# Substitutions in a minibinder against a DhaL domain-containing protein

The target was a DhaL domain-containing protein from an unclassified Methylobacterium.

Target sequence: MTPDMKRLCEAAFSACERRSLLADPEDAEAIVRAMLKELREPSEAMRAAGQAGQRAFDVMPGAGSGYLSSEPYTFAAIIDYVLTEPT

Starting binder: SKRERIRKLKVFRKNVRFLMREYRRRTREAERAGDPDSAVTDNALYKLLRQVNKNAKAEIRELEA

Folding the sequences together gives this model.
Amino acid sequence: MTPDMKRLCEAAFSACERRSLLADPEDAEAIVRAMLKELREPSEAMRAAGQAGQRAFDVMPGAGSGYLSSEPYTFAAIIDYVLTEPT
Amino acid sequence: SKRERIRKLKVFRKNVRFLMREYRRRTREAERAGDPDSAVTDNALYKLLRQVNKNAKAEIRELEA
């Protein structure tokens, strides 16, 4: 588990714990918001992953067409980094 | 206590599983609507939630051992 993944898991669990640990939709959405809040302050490694994702997007067929946006692909690259297990 | 931590993790996992179903549904919806930007984002969140759930399951198993 990457250090960034650990930080996200801790934020998610803390958000659920603060909201009385009831299984209802309002508590559930707080989990996503807490993880997104941590992602707004990316680590250096997360920023590097996002930059690599932007470079990969820039060489995709159709990237300059206006039908695809780079931001979703940059976000997905950051998440893929966070999901990578250390060796 | 271990027992209390296990109880909290089980409730947490129920919430995470609900979110996994929601984001998978949103991904399928975006795909049907021809909205690849939303589908990419929602699928990334689904994968993140799936790993969060897997990590919580592993912690429960360690505490029960």

All structures and outcomes here were computed from models of the binding interface, not measured.

1. The first mutant changed binder asparagine 15 to phenylalanine and lysine 47 to arginine. Asn15 had hydrogen-bonded to the backbone of target Leu22, and Lys47 had formed a salt bridge with target Asp80. The mutant ranked far lower than the start, which remained the current lead. No reliable complex emerged. Arginine keeps the positive charge, so the bulky ring, unable to make that hydrogen bond, seemed the likelier cause.

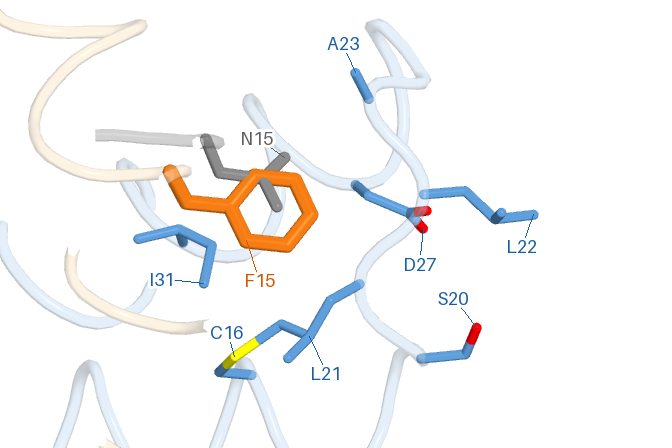
Asparagine 15 to phenylalanine near target Leu22 and Ile31, with the old side chain gray, the new one orange and target residues blue. Throughout, dashed lines are the polar contacts of just the one model drawn; the text goes by what most predictions agree on, which may be fewer bonds.

2. Binder lysine 8 went to phenylalanine and leucine 19 to tyrosine. Lys8 had paired with target Glu17 and touched Phe13 and Leu21; Leu19 had nestled among target Ala28, Glu29, Ile31 and Val32. The predicted loss was large. The binder's placement became uncertain, perhaps through a lost salt bridge and crowding by tyrosine.

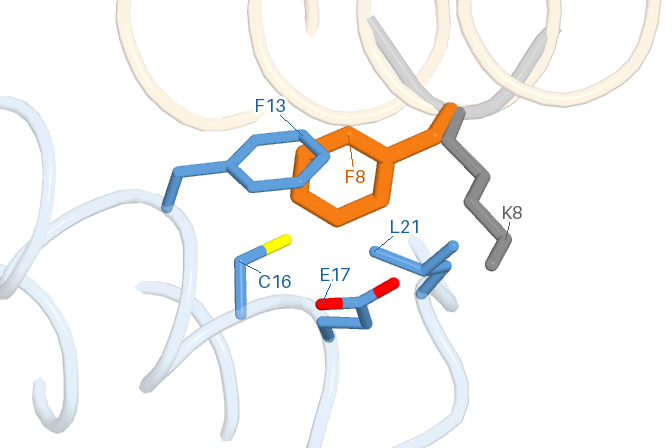
Lysine 8 to phenylalanine, overlaid on the earlier pose, near target Phe13 and Glu17.

3. Binder leucine 19 changed to isoleucine and leucine 49 to phenylalanine. Leu19, on the first helix, had touched four target residues around Val32; Leu49, on the second, had touched target Met35. This mutant ranked lower. Phe49 added target Val32, but Ile19 lost target Glu29, and binder Asn15, Phe18 and Tyr23 lost contacts with target Leu22, Pro25 and Val32, respectively. The new shapes may have nudged the first helix away.

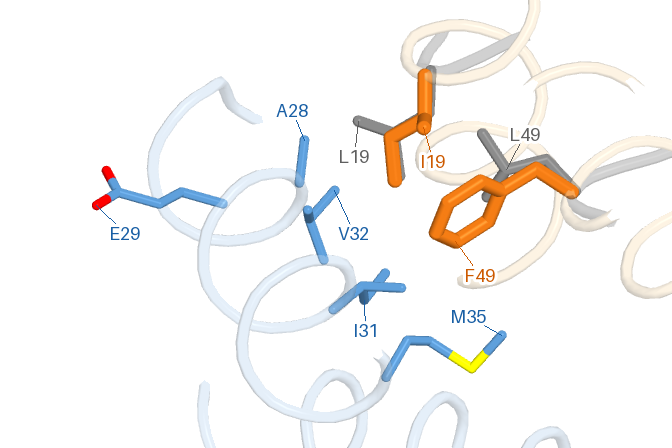
Leucine 19 to isoleucine and leucine 49 to phenylalanine, beside target Val32 and Met35.

4. Next came binder arginine 5 to glutamate and phenylalanine 12 to threonine. Both had touched target Phe13, and Phe12 also target Ala12, Cys16 and Ile31. By the model, binding was much less likely. No dependable arrangement was found; small, polar threonine may have left that hydrophobic patch uncovered, though the charge reversal could also have mattered.

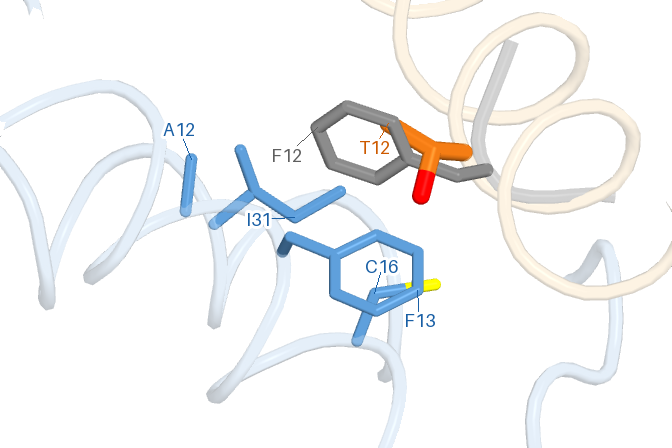
Phenylalanine 12 to threonine, overlaid on the earlier pose, near target Phe13 and Cys16.

5. Binder arginine 5 went to valine and leucine 48 to arginine. Arg5 had rested on target Phe13, and Leu48 among target Met5, Leu8, Met35 and Ile79. The pair was predicted to be severely damaging. The interface was unresolved, plausibly because burying a charge among nonpolar side chains is costly.

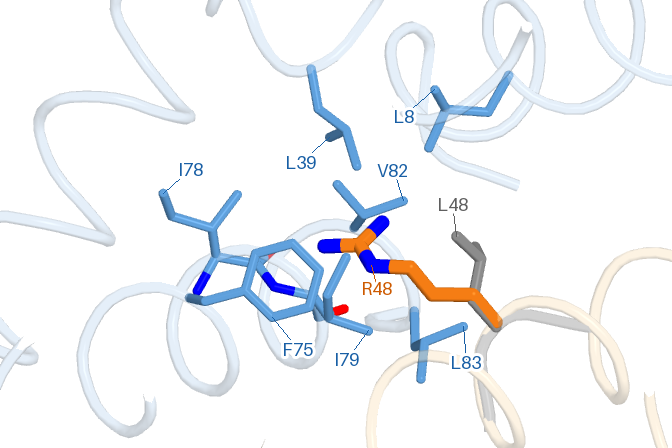
Leucine 48 to arginine, overlaid on the earlier pose, near target Leu8 and Ile79.

6. This mutant combined binder tyrosine 23 to histidine with glutamine 51 to tyrosine. Tyr23 had touched target Val32, and Gln51 target Met5 and Leu83. It ranked far lower, leaving no trustworthy contacts to explain why. Histidine offers less nonpolar surface, and tyrosine may have been too large for position 51.

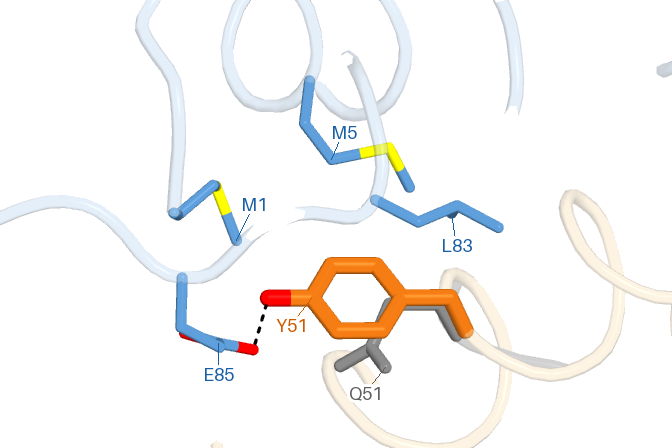
Glutamine 51 to tyrosine, beside target Met5 and Leu83.

7. Binder alanine 44 changed to lysine and glutamine 51 to histidine. Ala44 had sat against target Phe75, Ala76 and Ile79, and Gln51 against target Met5 and Leu83. A large predicted loss followed. The model could not settle on a complex, probably because long, charged lysine did not fit where a methyl group had.

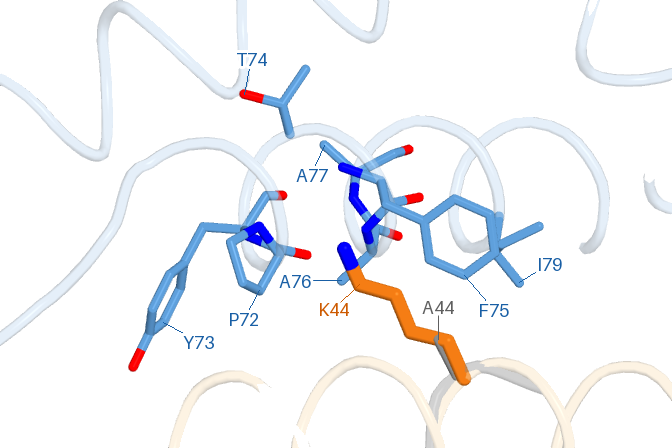
Alanine 44 to lysine, overlaid on the earlier pose, near target Phe75 and Ala76.

8. Binder phenylalanine 12 went to leucine and leucine 49 to isoleucine. Phe12 had covered target Ala12, Phe13, Cys16 and Ile31; Leu49 had met target Met35. The mutant ranked higher and became the current lead. Leu12 kept target Phe13 and Cys16, while Ile49 switched to target Val32. Target Glu29 gained a hydrogen bond and packing from binder Tyr23, plus a salt bridge from binder Arg26. Together, the substitutions may have let the first helix settle into these polar contacts.

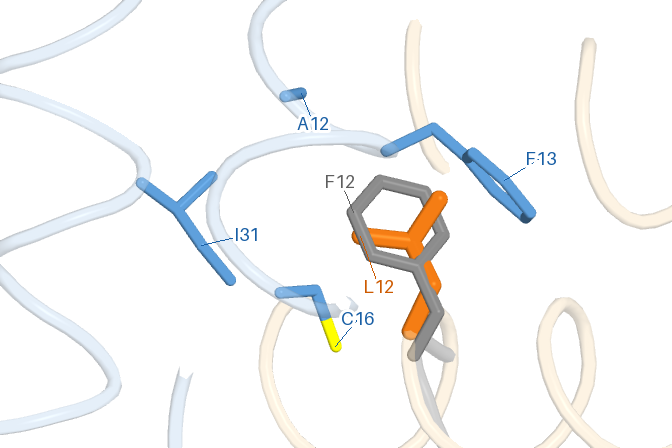
Phenylalanine 12 to leucine, beside target Ala12, Phe13, Cys16 and Ile31.

9. On this lead, binder asparagine 15 changed to leucine and proline 36 to threonine. Asn15 now lay against target Ile31, and Pro36 against target Tyr67 and Leu68. The model judged binding far less likely. With no reliable geometry, the cause stayed open, though proline may have helped shape the start of the second helix.

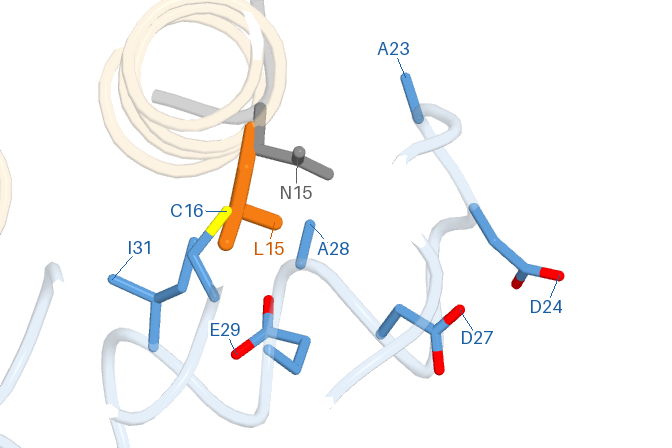
Asparagine 15 to leucine, overlaid on the earlier pose, near target Asp27 and Ile31.

10. Binder leucine 19 and aspartate 37 both went to methionine. Leu19 had filled the patch around target Ile31; Asp37 had touched target Pro72 and hydrogen-bonded to target Ser69 through that residue's backbone and side chain. The result was a predicted loss. Met37 added target Leu68 but made neither hydrogen bond, and Met19 lost target Ile31. Binder Tyr23 also disengaged. These losses apparently outweighed extra packing by binder Val11 and Leu12.

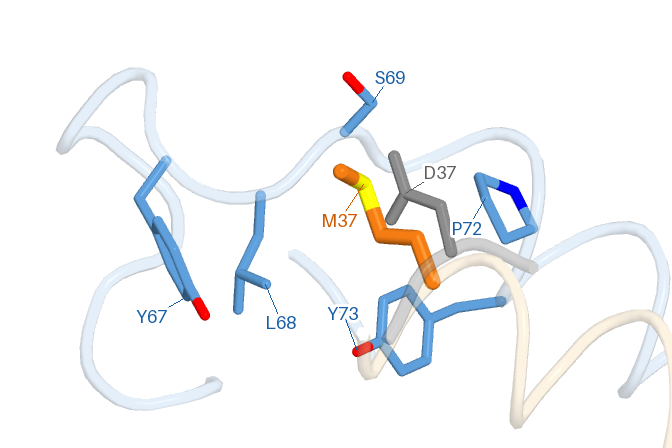
Aspartate 37 to methionine, beside target Leu68, Ser69 and Pro72.

11. Binder tyrosine 23 changed to valine and isoleucine 49 to methionine. Both had touched target Val32, and Tyr23 had hydrogen-bonded to target Glu29. The mutant ranked far below the current lead. Its docking was uncertain; valine, short and lacking a hydroxyl, probably could not replace tyrosine.

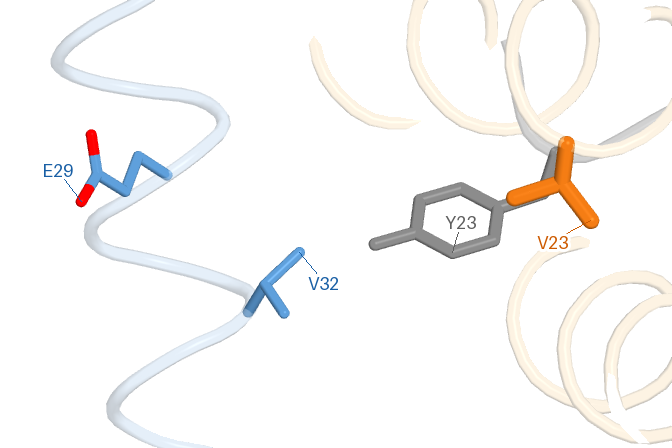
Tyrosine 23 to valine, beside target Glu29 and Val32.

12. Binder leucine 12 returned to phenylalanine, alongside lysine 47 to aspartate. Leu12 had touched target Phe13 and Cys16, and Lys47 had paired with target Asp80. This was predicted to be very damaging, and no clear complex formed in the model. Since the starting binder accommodated Phe12, repulsion between the two aspartates seemed the better explanation.

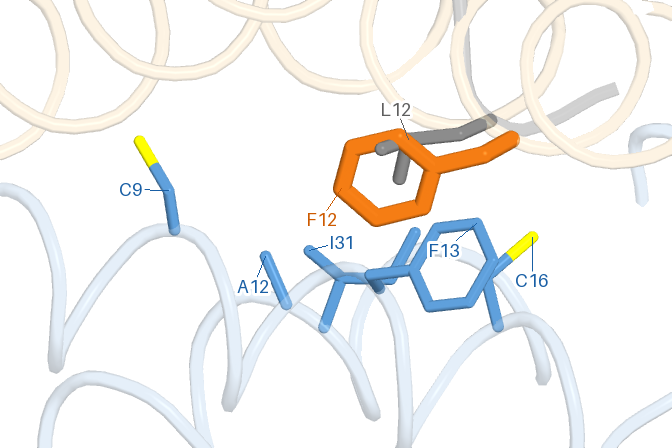
Leucine 12 to phenylalanine, overlaid on the earlier pose, near target Phe13 and Cys16.

13. Binder tyrosine 23 went to isoleucine and arginine 26 to lysine. Both had engaged target Glu29, by hydrogen bond and salt bridge respectively. The predicted loss was large, with the binder's position unresolved. Isoleucine cannot make that hydrogen bond, and lysine may not have matched arginine's reach.

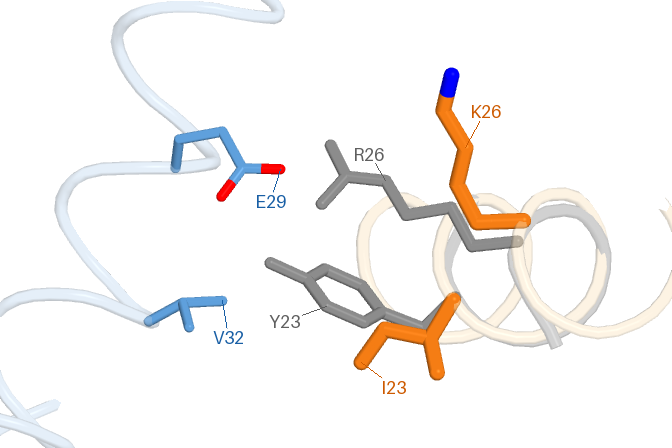
Tyrosine 23 to isoleucine and arginine 26 to lysine, overlaid on the earlier pose, near target Glu29 and Val32.

14. Binder arginine 5 changed to lysine and valine 40 to alanine. Arg5 had leaned on target Phe13, and Val40 on target Pro72 and Tyr73. The mutant ranked much lower. No contacts could be assigned reliably, but both side chains shrank, so lost packing was a plausible cause.

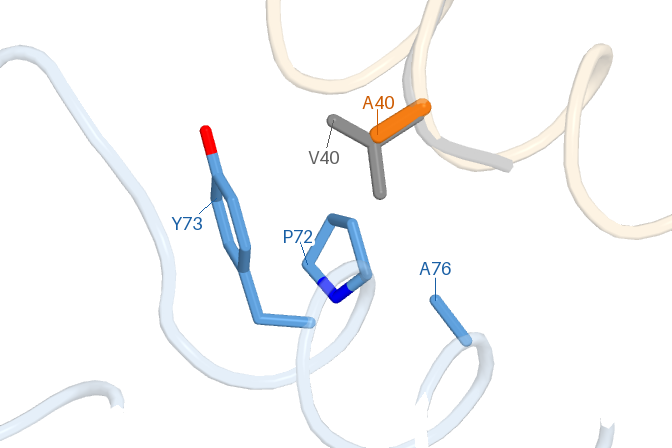
Valine 40 to alanine, overlaid on the earlier pose, near target Pro72 and Tyr73.

15. Binder leucine 9 went to lysine and threonine 41 to tryptophan. Leu9 had touched target Phe13, and Thr41 target Phe75. Binding became far less likely, by the model. Without a credible complex, either the charge beside a nonpolar ring or the added bulk could have been responsible.

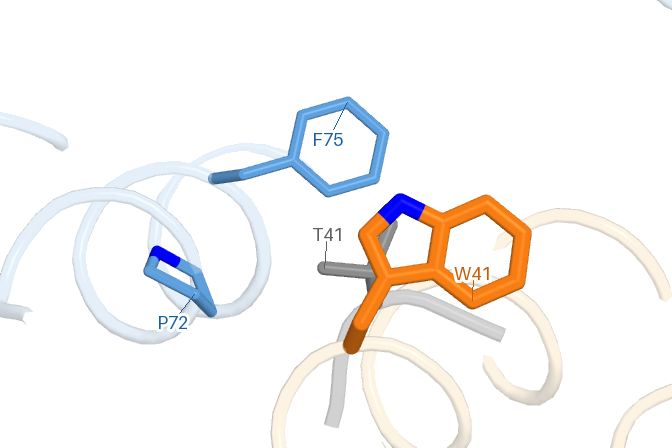
Threonine 41 to tryptophan, overlaid on the earlier pose, near target Pro72 and Phe75.

16. Binder aspartate 37 changed to asparagine and threonine 41 to tryptophan. Asp37 had hydrogen-bonded to target Ser69, and Thr41 had met target Phe75. The pair was predicted to be advantageous and was carried into the current lead. Asn37 kept those bonds and added one to the backbone of target Tyr67, plausibly because its amide can donate hydrogen bonds. Trp41 spanned target Pro72 and Phe75. Binder Leu45 gained target Val32, while binder Val11 and Lys14 lost target Leu21 and Ala23. Tryptophan's fit here cast suspicion on Lys9 in the previous mutant.

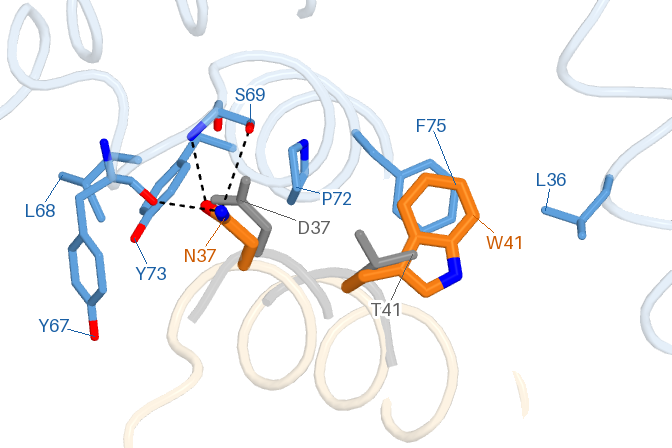
Aspartate 37 to asparagine and threonine 41 to tryptophan, beside target Tyr67, Ser69, Pro72 and Phe75.

17. Binder leucine 19 went to valine and leucine 48 to arginine. Leu19 had lain against target Ile31 and its neighbours, and Leu48 against target Met5, Leu8, Met35 and Ile79. The mutant ranked far lower. As in mutant 5, no dependable complex emerged, again suggesting a buried charge, although shorter valine may have contributed.

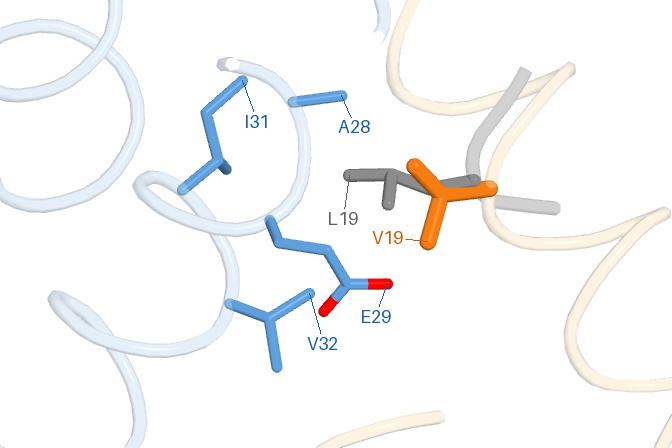
Leucine 19 to valine, overlaid on the earlier pose, near target Ile31 and Val32.

The best design overall ranked above the start and had a confidently predicted interface. It carried Leu12 and Ile49 from mutant 8, and Asn37 and Trp41 from mutant 16.

Final binder: SKRERIRKLKVLRKNVRFLMREYRRRTREAERAGDPNSAVWDNALYKLIRQVNKNAKAEIRELEA

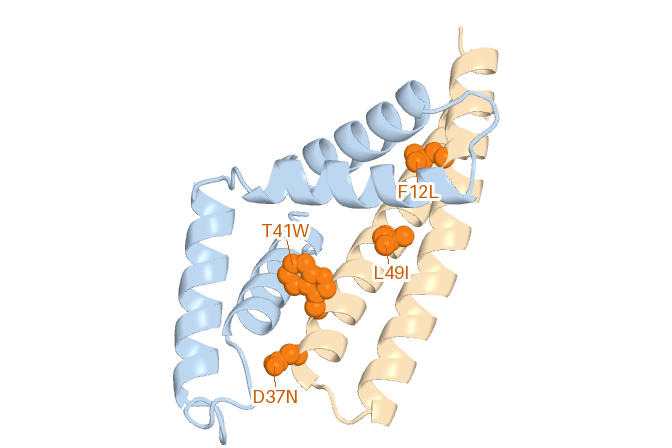
The final complex, with the target pale blue, the binder pale orange and side chains that differ from the start as orange spheres.

Because substitutions came in pairs, preferences at single positions remained inferences. The predictions favored a nonpolar binder face: Leu9 and Leu12 against target Phe13, Leu19 against target Ile31 and Val32, Val40 and Trp41 around target Pro72, small Ala44 against target Ala76, and Leu48 among target Met5, Leu8, Met35 and Ile79. Around it they favored matched polar partners: binder Tyr23 and Arg26 for target Glu29, Asn37 for the target loop from Tyr67 to Ser69, and Lys8 and Lys47 for target Glu17 and Asp80. Every mutant replacing binder Arg5, Asn15, Leu19, Tyr23 or Gln51 ranked lower. The predictions argued against charges at binder positions 9, 44 and 48, an acid facing target Asp80, and trading hydrogen bonds for nonpolar bulk.